The target is a hemerythrin-like domain-containing protein from Sinorhizobium, with the sequence: MTRQQRAVVWAKPAKEVARRLHPHFVREEEFALPPLSLLGALATGKLAPGMTDVLALTDRLEAELSGMLGEHKEIVAALGDLVAAVKAENMPKYTVFAQKLVLHARTEEEVLYPAAILVGHYVKRVLGR

The starting binder is a nanobody, numbered sequentially rather than by an antibody scheme: QVQLQESGGGLVQAGGSLTLSCAVSGLPFKIYVMGWFRQAPGKEREFVAAIGTGIGRTYYTDSVKGRFTISRDNAKNTVFLQMNSLKPEDTAVYYCAARLAGPSDRIRYPDSYKYWGQGTQVTVSS

None of the binders described here has been made or assayed; all structures and outcomes are computed predictions.

The first step, I31W, enlarges a CDR1 isoleucine that rests against the target's Pro34, Leu38 and Val54. I would call this mutation a loser for predicted binding, by a wide margin. The mutant cannot be placed reliably on the target, so its contacts are unknown, though an indole may be too bulky for this hydrophobic patch. The starting design remains the baseline.

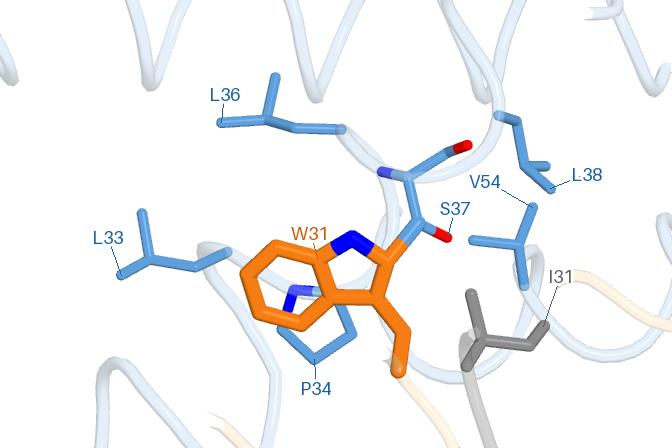
I31W near target Pro34, Leu38 and Val54, with the old side chain in gray, the new one in orange and target residues in blue. Throughout, dashed lines are the polar contacts of just the one model drawn; some don't hold up in repeat predictions, and the text doesn't count them.

Y32I replaces the neighboring tyrosine, which lies against the target's Asp53 and hydrogen-bonds to it. The prediction flags a large possible loss of affinity, and the mutation is dropped. Again no dependable bound structure emerges, but an isoleucine side chain cannot form a hydrogen bond, which offers a plausible cause.

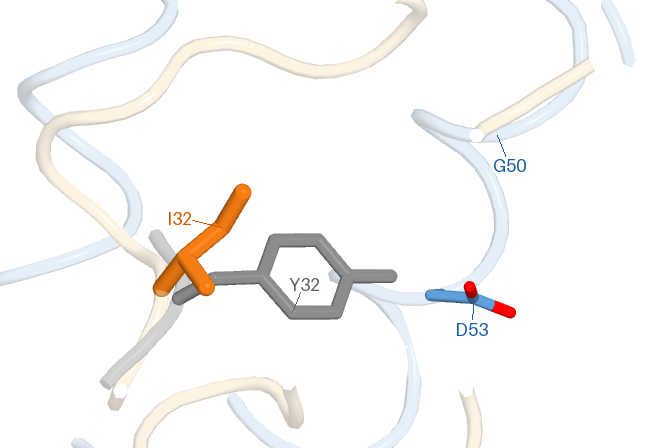
Y32I beside target Gly50 and Asp53.

In CDR3, A101S adds a hydroxyl to an alanine that touches the target's Pro34. Should this mutation be made, recognition of the target is expected to improve. The serine hydrogen-bonds to the backbone of target Glu29 and Glu30 and meets target Leu57. A small polar group probably anchors the loop without crowding it, and A101S enters the baseline.

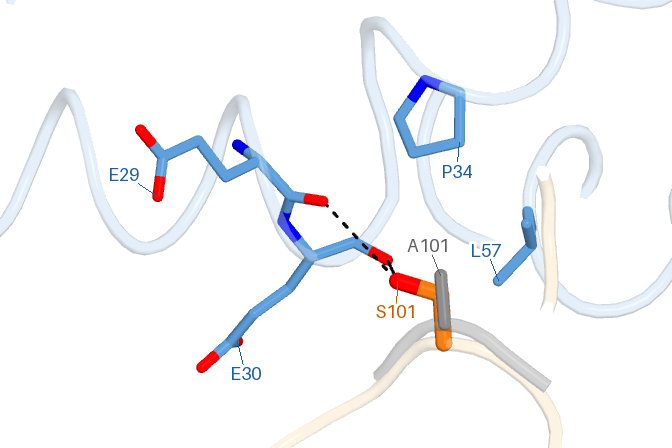
A101S among target Glu29, Glu30, Pro34 and Leu57.

Y32F removes only the hydroxyl from the tyrosine bonded to target Asp53. The computed effect on binding is strongly unfavorable, so the tyrosine stays. The ring still reaches Asp53, but the hydrogen bond is gone, as are a salt bridge from binder Arg57 to target Glu29 and the contact of binder Ser101 with target Leu57. Together with Y32I, this suggests that the hydroxyl itself matters.

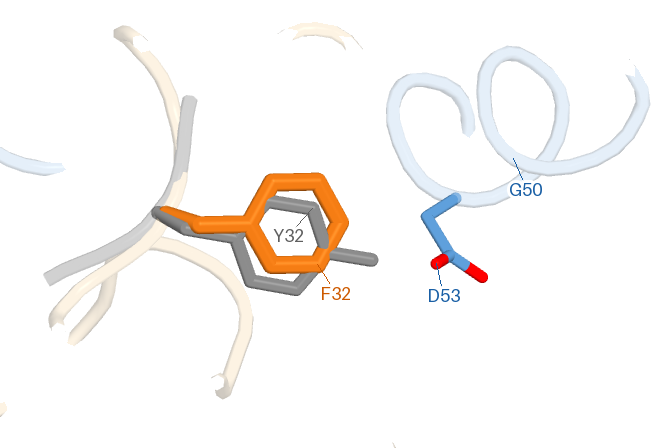
Y32F with target Gly50 and Asp53.

I31T puts a smaller, polar residue in place of the isoleucine, which in the current baseline contacts target Pro34, Asp53 and Val54. It is likely a major setback and is not kept. No trustworthy binding geometry is obtained. Since threonine preserves the branched shape, the loss of nonpolar surface is a reasonable suspect.

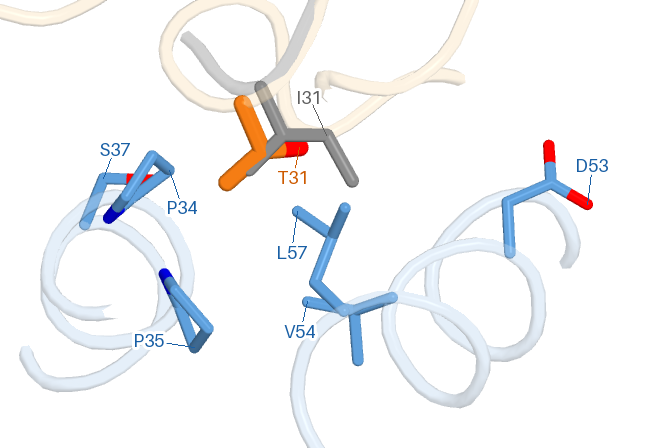
I31T near target Pro34, Asp53 and Val54.

L100F introduces a ring where a CDR3 leucine lies against target Asp53 and Leu57. With it, the nanobody is predicted to rank far below the baseline as a binder, and leucine is retained. Phenylalanine keeps only the Asp53 contact. Binder Gly26 and Tyr32 gain hydrogen bonds to the backbone of target Gly50, while binder Arg57 loses its salt bridge, suggesting that a poorly fitting ring shifts the whole nanobody.

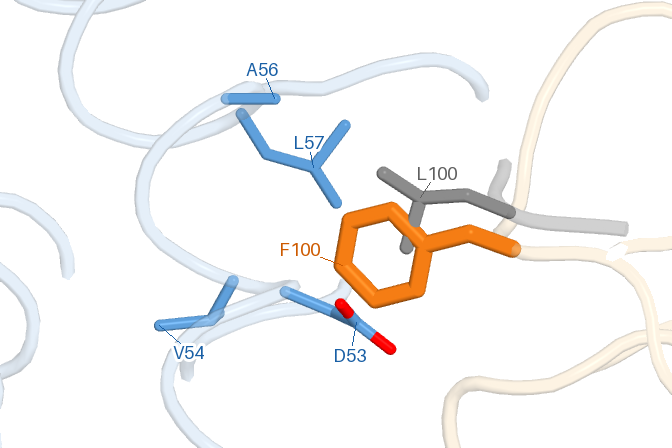
L100F beside target Asp53, Val54, Ala56 and Leu57.

G52R gives a long, cationic side chain to a CDR2 position with no consistent target contact. I would count it a winner for predicted binding. The arginine settles against target Glu30, binder Ser104 forms a backbone hydrogen bond to the same glutamate, and binder Ile31 reaches target Leu38, although binder Ser101 loses its bond to target Glu29. Added contact and complementary charge may both help, even without a new salt bridge. G52R is carried forward.

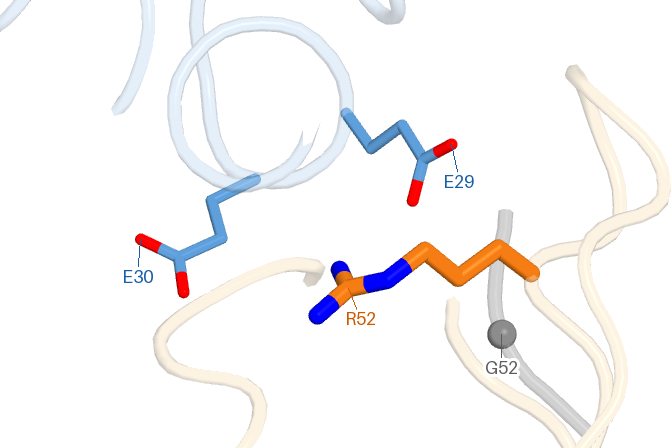
G52R next to target Glu29 and Glu30.

The next step, G54L/Y115H, alters one residue in CDR2 and one in CDR3, neither in regular contact with the target. The pair is flagged for a predicted gain in affinity, and both join the baseline. The leucine covers target Leu33 and Pro34, whereas the histidine makes no lasting contact, and the contacts just gained by binder Ile31 and Ser104 disappear. New hydrophobic burial is an attractive explanation, but the two contributions cannot be separated.

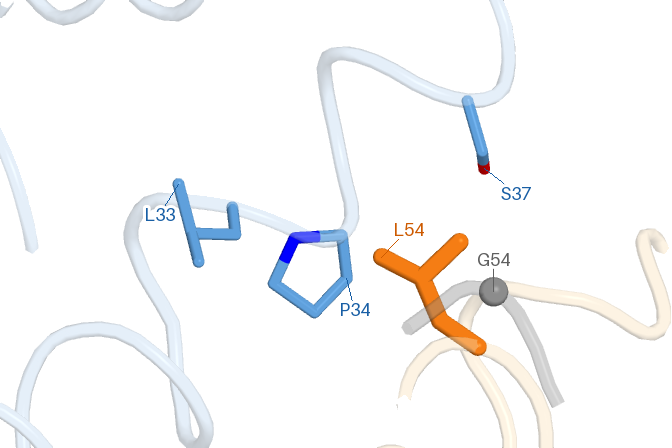
G54L with target Leu33, Pro34 and Ser37.

S101K replaces the serine that now bonds to the backbone of target Glu30 and touches target Leu57. Were it adopted, modelled recognition would deteriorate sharply, so the baseline stands. The lysine forms a salt bridge with target Glu29 and meets Glu30 and Pro34, but binder Arg57 loses its own bridge to Glu29, and binder Arg52 and Leu54 each lose a contact. The long side chain appears to displace CDR2 as well as forfeiting the serine's bond.

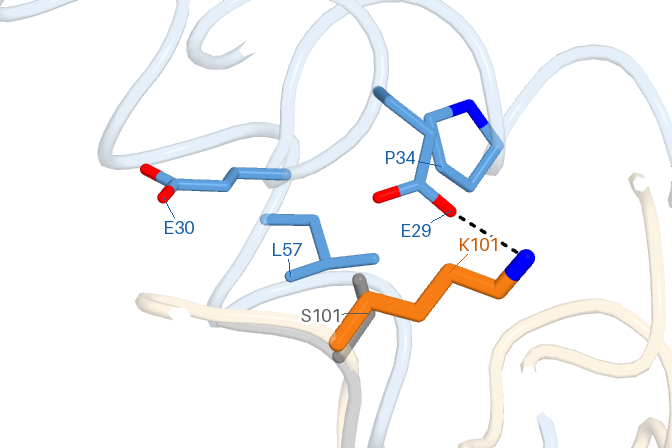
S101K among target Glu29, Glu30, Pro34 and Leu57.

L54F/L100T changes two binder leucines, the first lying on target Leu33 and Pro34, the second on target Asp53 and Leu57. The predicted effect is unfavorable for binding, and neither mutation is kept. Phenylalanine preserves both contacts and adds target Ser37, while threonine retains only Asp53. Losing target Leu57, as also happens with L100F, may be responsible, although the paired change leaves this unproven.

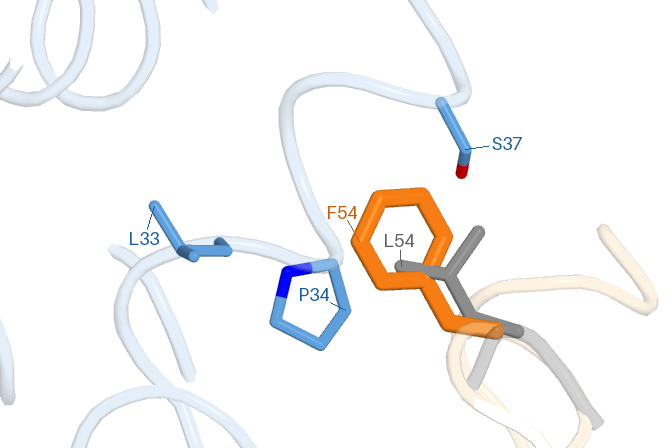
L54F beside target Leu33, Pro34 and Ser37.

G102A adds a methyl group to a CDR3 glycine that only grazes target Glu30. This is likely a wash, and the glycine remains. Alanine makes the same marginal contact, so the methyl seems to be accommodated without contributing anything.

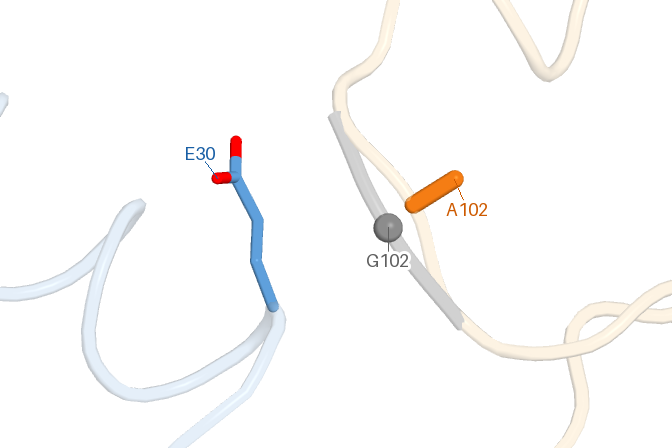
G102A near target Glu30.

S101D places a carboxylate where the serine engages the target's Glu30 backbone and Leu57. The resulting binder is expected to rank well below the baseline and is set aside. Aspartate gives up both interactions and touches target Pro34 instead, although binder Gly102 gains a backbone hydrogen bond with Glu30. A charged aspartate cannot donate a hydrogen bond as serine does, and the nearby glutamates probably repel it.

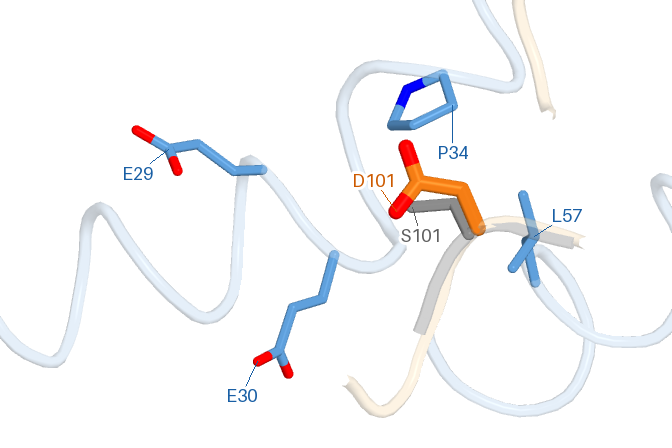
S101D with target Glu29, Glu30, Pro34 and Leu57.

I55F enlarges a CDR2 isoleucine that leans on target Glu29. I would call it neutral for predicted binding, and it is not adopted. The ring additionally reaches target Leu33 and Pro34, and binder Ser101 regains its bond to the Glu29 backbone, but binder Leu54 trades target Leu33 for Ser37. The two adjacent side chains may simply be sharing out the same hydrophobic surface.

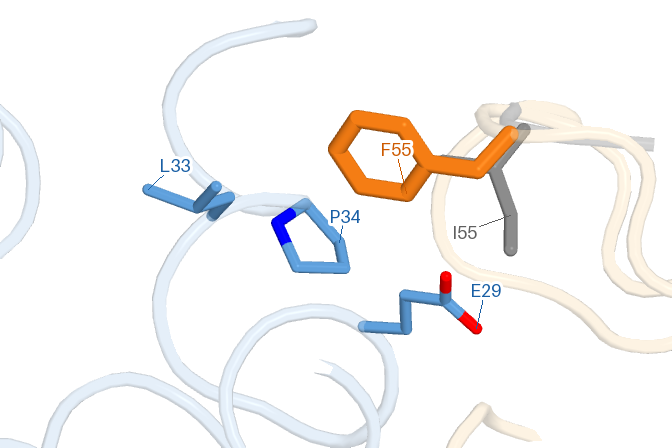
I55F near target Glu29, Leu33 and Pro34.

G102R brings a positive charge to the glycine at the edge of target Glu30. The calculation flags a possible loss of affinity, leaving the baseline unchanged. The arginine merely brushes target Glu30 and Ala56. Binder Arg52 gains a salt bridge to Glu30 and binder Pro103 meets target Arg60, but binder Ser101 parts from target Leu57. Unlike a methyl, so large a group may disturb how CDR3 sits.

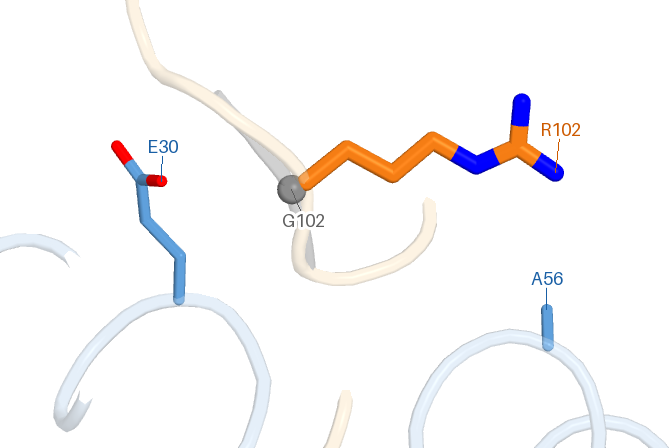
G102R beside target Glu30 and Ala56.

I31L substitutes an isomer for the isoleucine on target Pro34, Asp53 and Val54. Should it be made, recognition is predicted to continue essentially unaltered, so isoleucine is kept. Leucine holds these contacts and extends to target Leu38 and Leu57, while binder Tyr32 comes to rest against Asp53. Set against tryptophan and threonine, this suggests that moderate size and hydrophobicity matter more than branching.

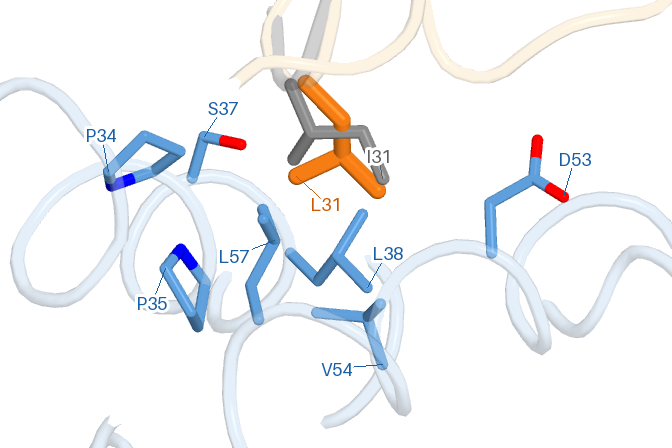
I31L among target Pro34, Leu38, Asp53, Val54 and Leu57.

S101F puts an aromatic ring in place of the serine that contacts the target's Glu30 backbone and Leu57. Its modelled effect on binding is highly unfavorable, and it is rejected. The ring lies against target Pro34 and Leu57 but offers no hydrogen bond, and binder Arg52 and Leu54 separate from target Glu30 and Leu33, respectively. As with lysine, bulk here seems to unsettle CDR2.

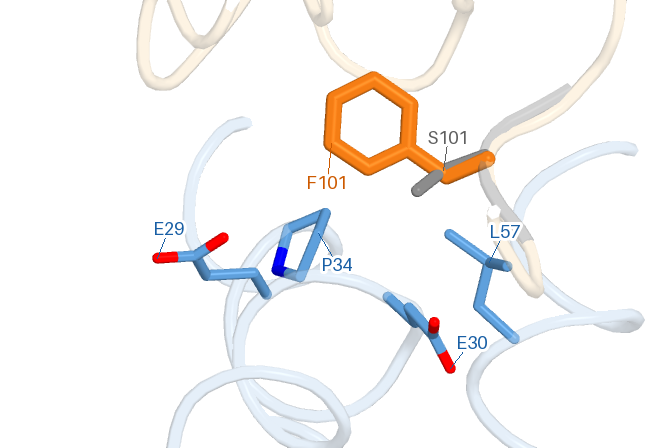
S101F near target Glu29, Glu30, Pro34 and Leu57.

L54Y exchanges the leucine covering target Leu33 and Pro34 for tyrosine. The mutation likely makes little difference, and the baseline is retained. Tyrosine keeps both contacts and adds target Ser37, while binder Ile55 reaches Leu33. The site appears open enough to accept a ring without rewarding the extra size.

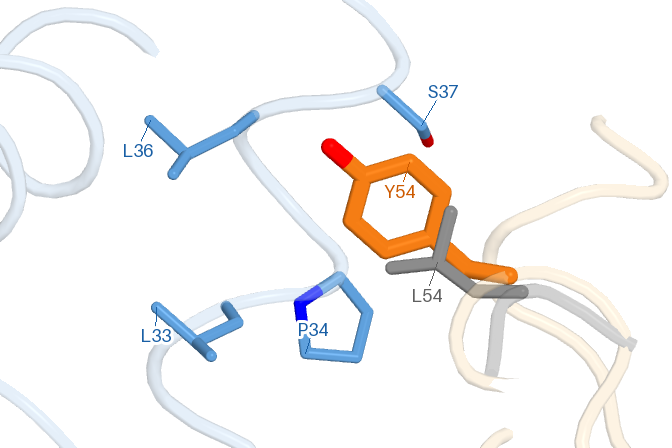
L54Y with target Leu33, Pro34, Leu36 and Ser37.

The best design overall carries G52R/G54L/A101S/Y115H. It has a confidently modelled interface and is predicted to be a far better binder than the starting nanobody. Its sequence is: QVQLQESGGGLVQAGGSLTLSCAVSGLPFKIYVMGWFRQAPGKEREFVAAIRTLIGRTYYTDSVKGRFTISRDNAKNTVFLQMNSLKPEDTAVYYCAARLSGPSDRIRYPDSYKHWGQGTQVTVSS

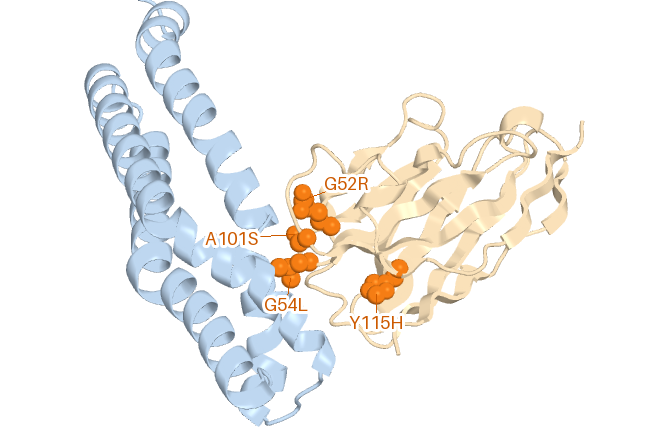
The final complex, with the target in pale blue, the binder in pale orange and the side chains that differ from the start as orange spheres.

Taken together, the predictions favor a binder that covers the target's hydrophobic helical surface at Leu33, Pro34, Val54 and Leu57 while engaging its acidic Glu29, Glu30 and Asp53. On the binder, position 31 calls for a medium aliphatic residue, either isoleucine or leucine, and position 32 for tyrosine with its hydrogen-bonding hydroxyl. Position 100 does best with leucine, and position 101 with serine, a small donor that reaches the target backbone. In CDR2, the favored arrangement sets Arg52 and Arg57 against the target's glutamates, with leucine or tyrosine at position 54 over target Leu33 and Pro34. The separate value of binder His115 is unresolved.

The predictions argue against a very large or a small polar residue at binder position 31, removal of the hydroxyl at 32, phenylalanine at 100, charge or bulk at 101, and arginine at 102. Aromatic rings at 54 and 55 are tolerated but bring no clear predicted benefit, so preserving the fit and hydrogen bonds at the center of the interface appears to matter more than enlarging side chains that already reach the target.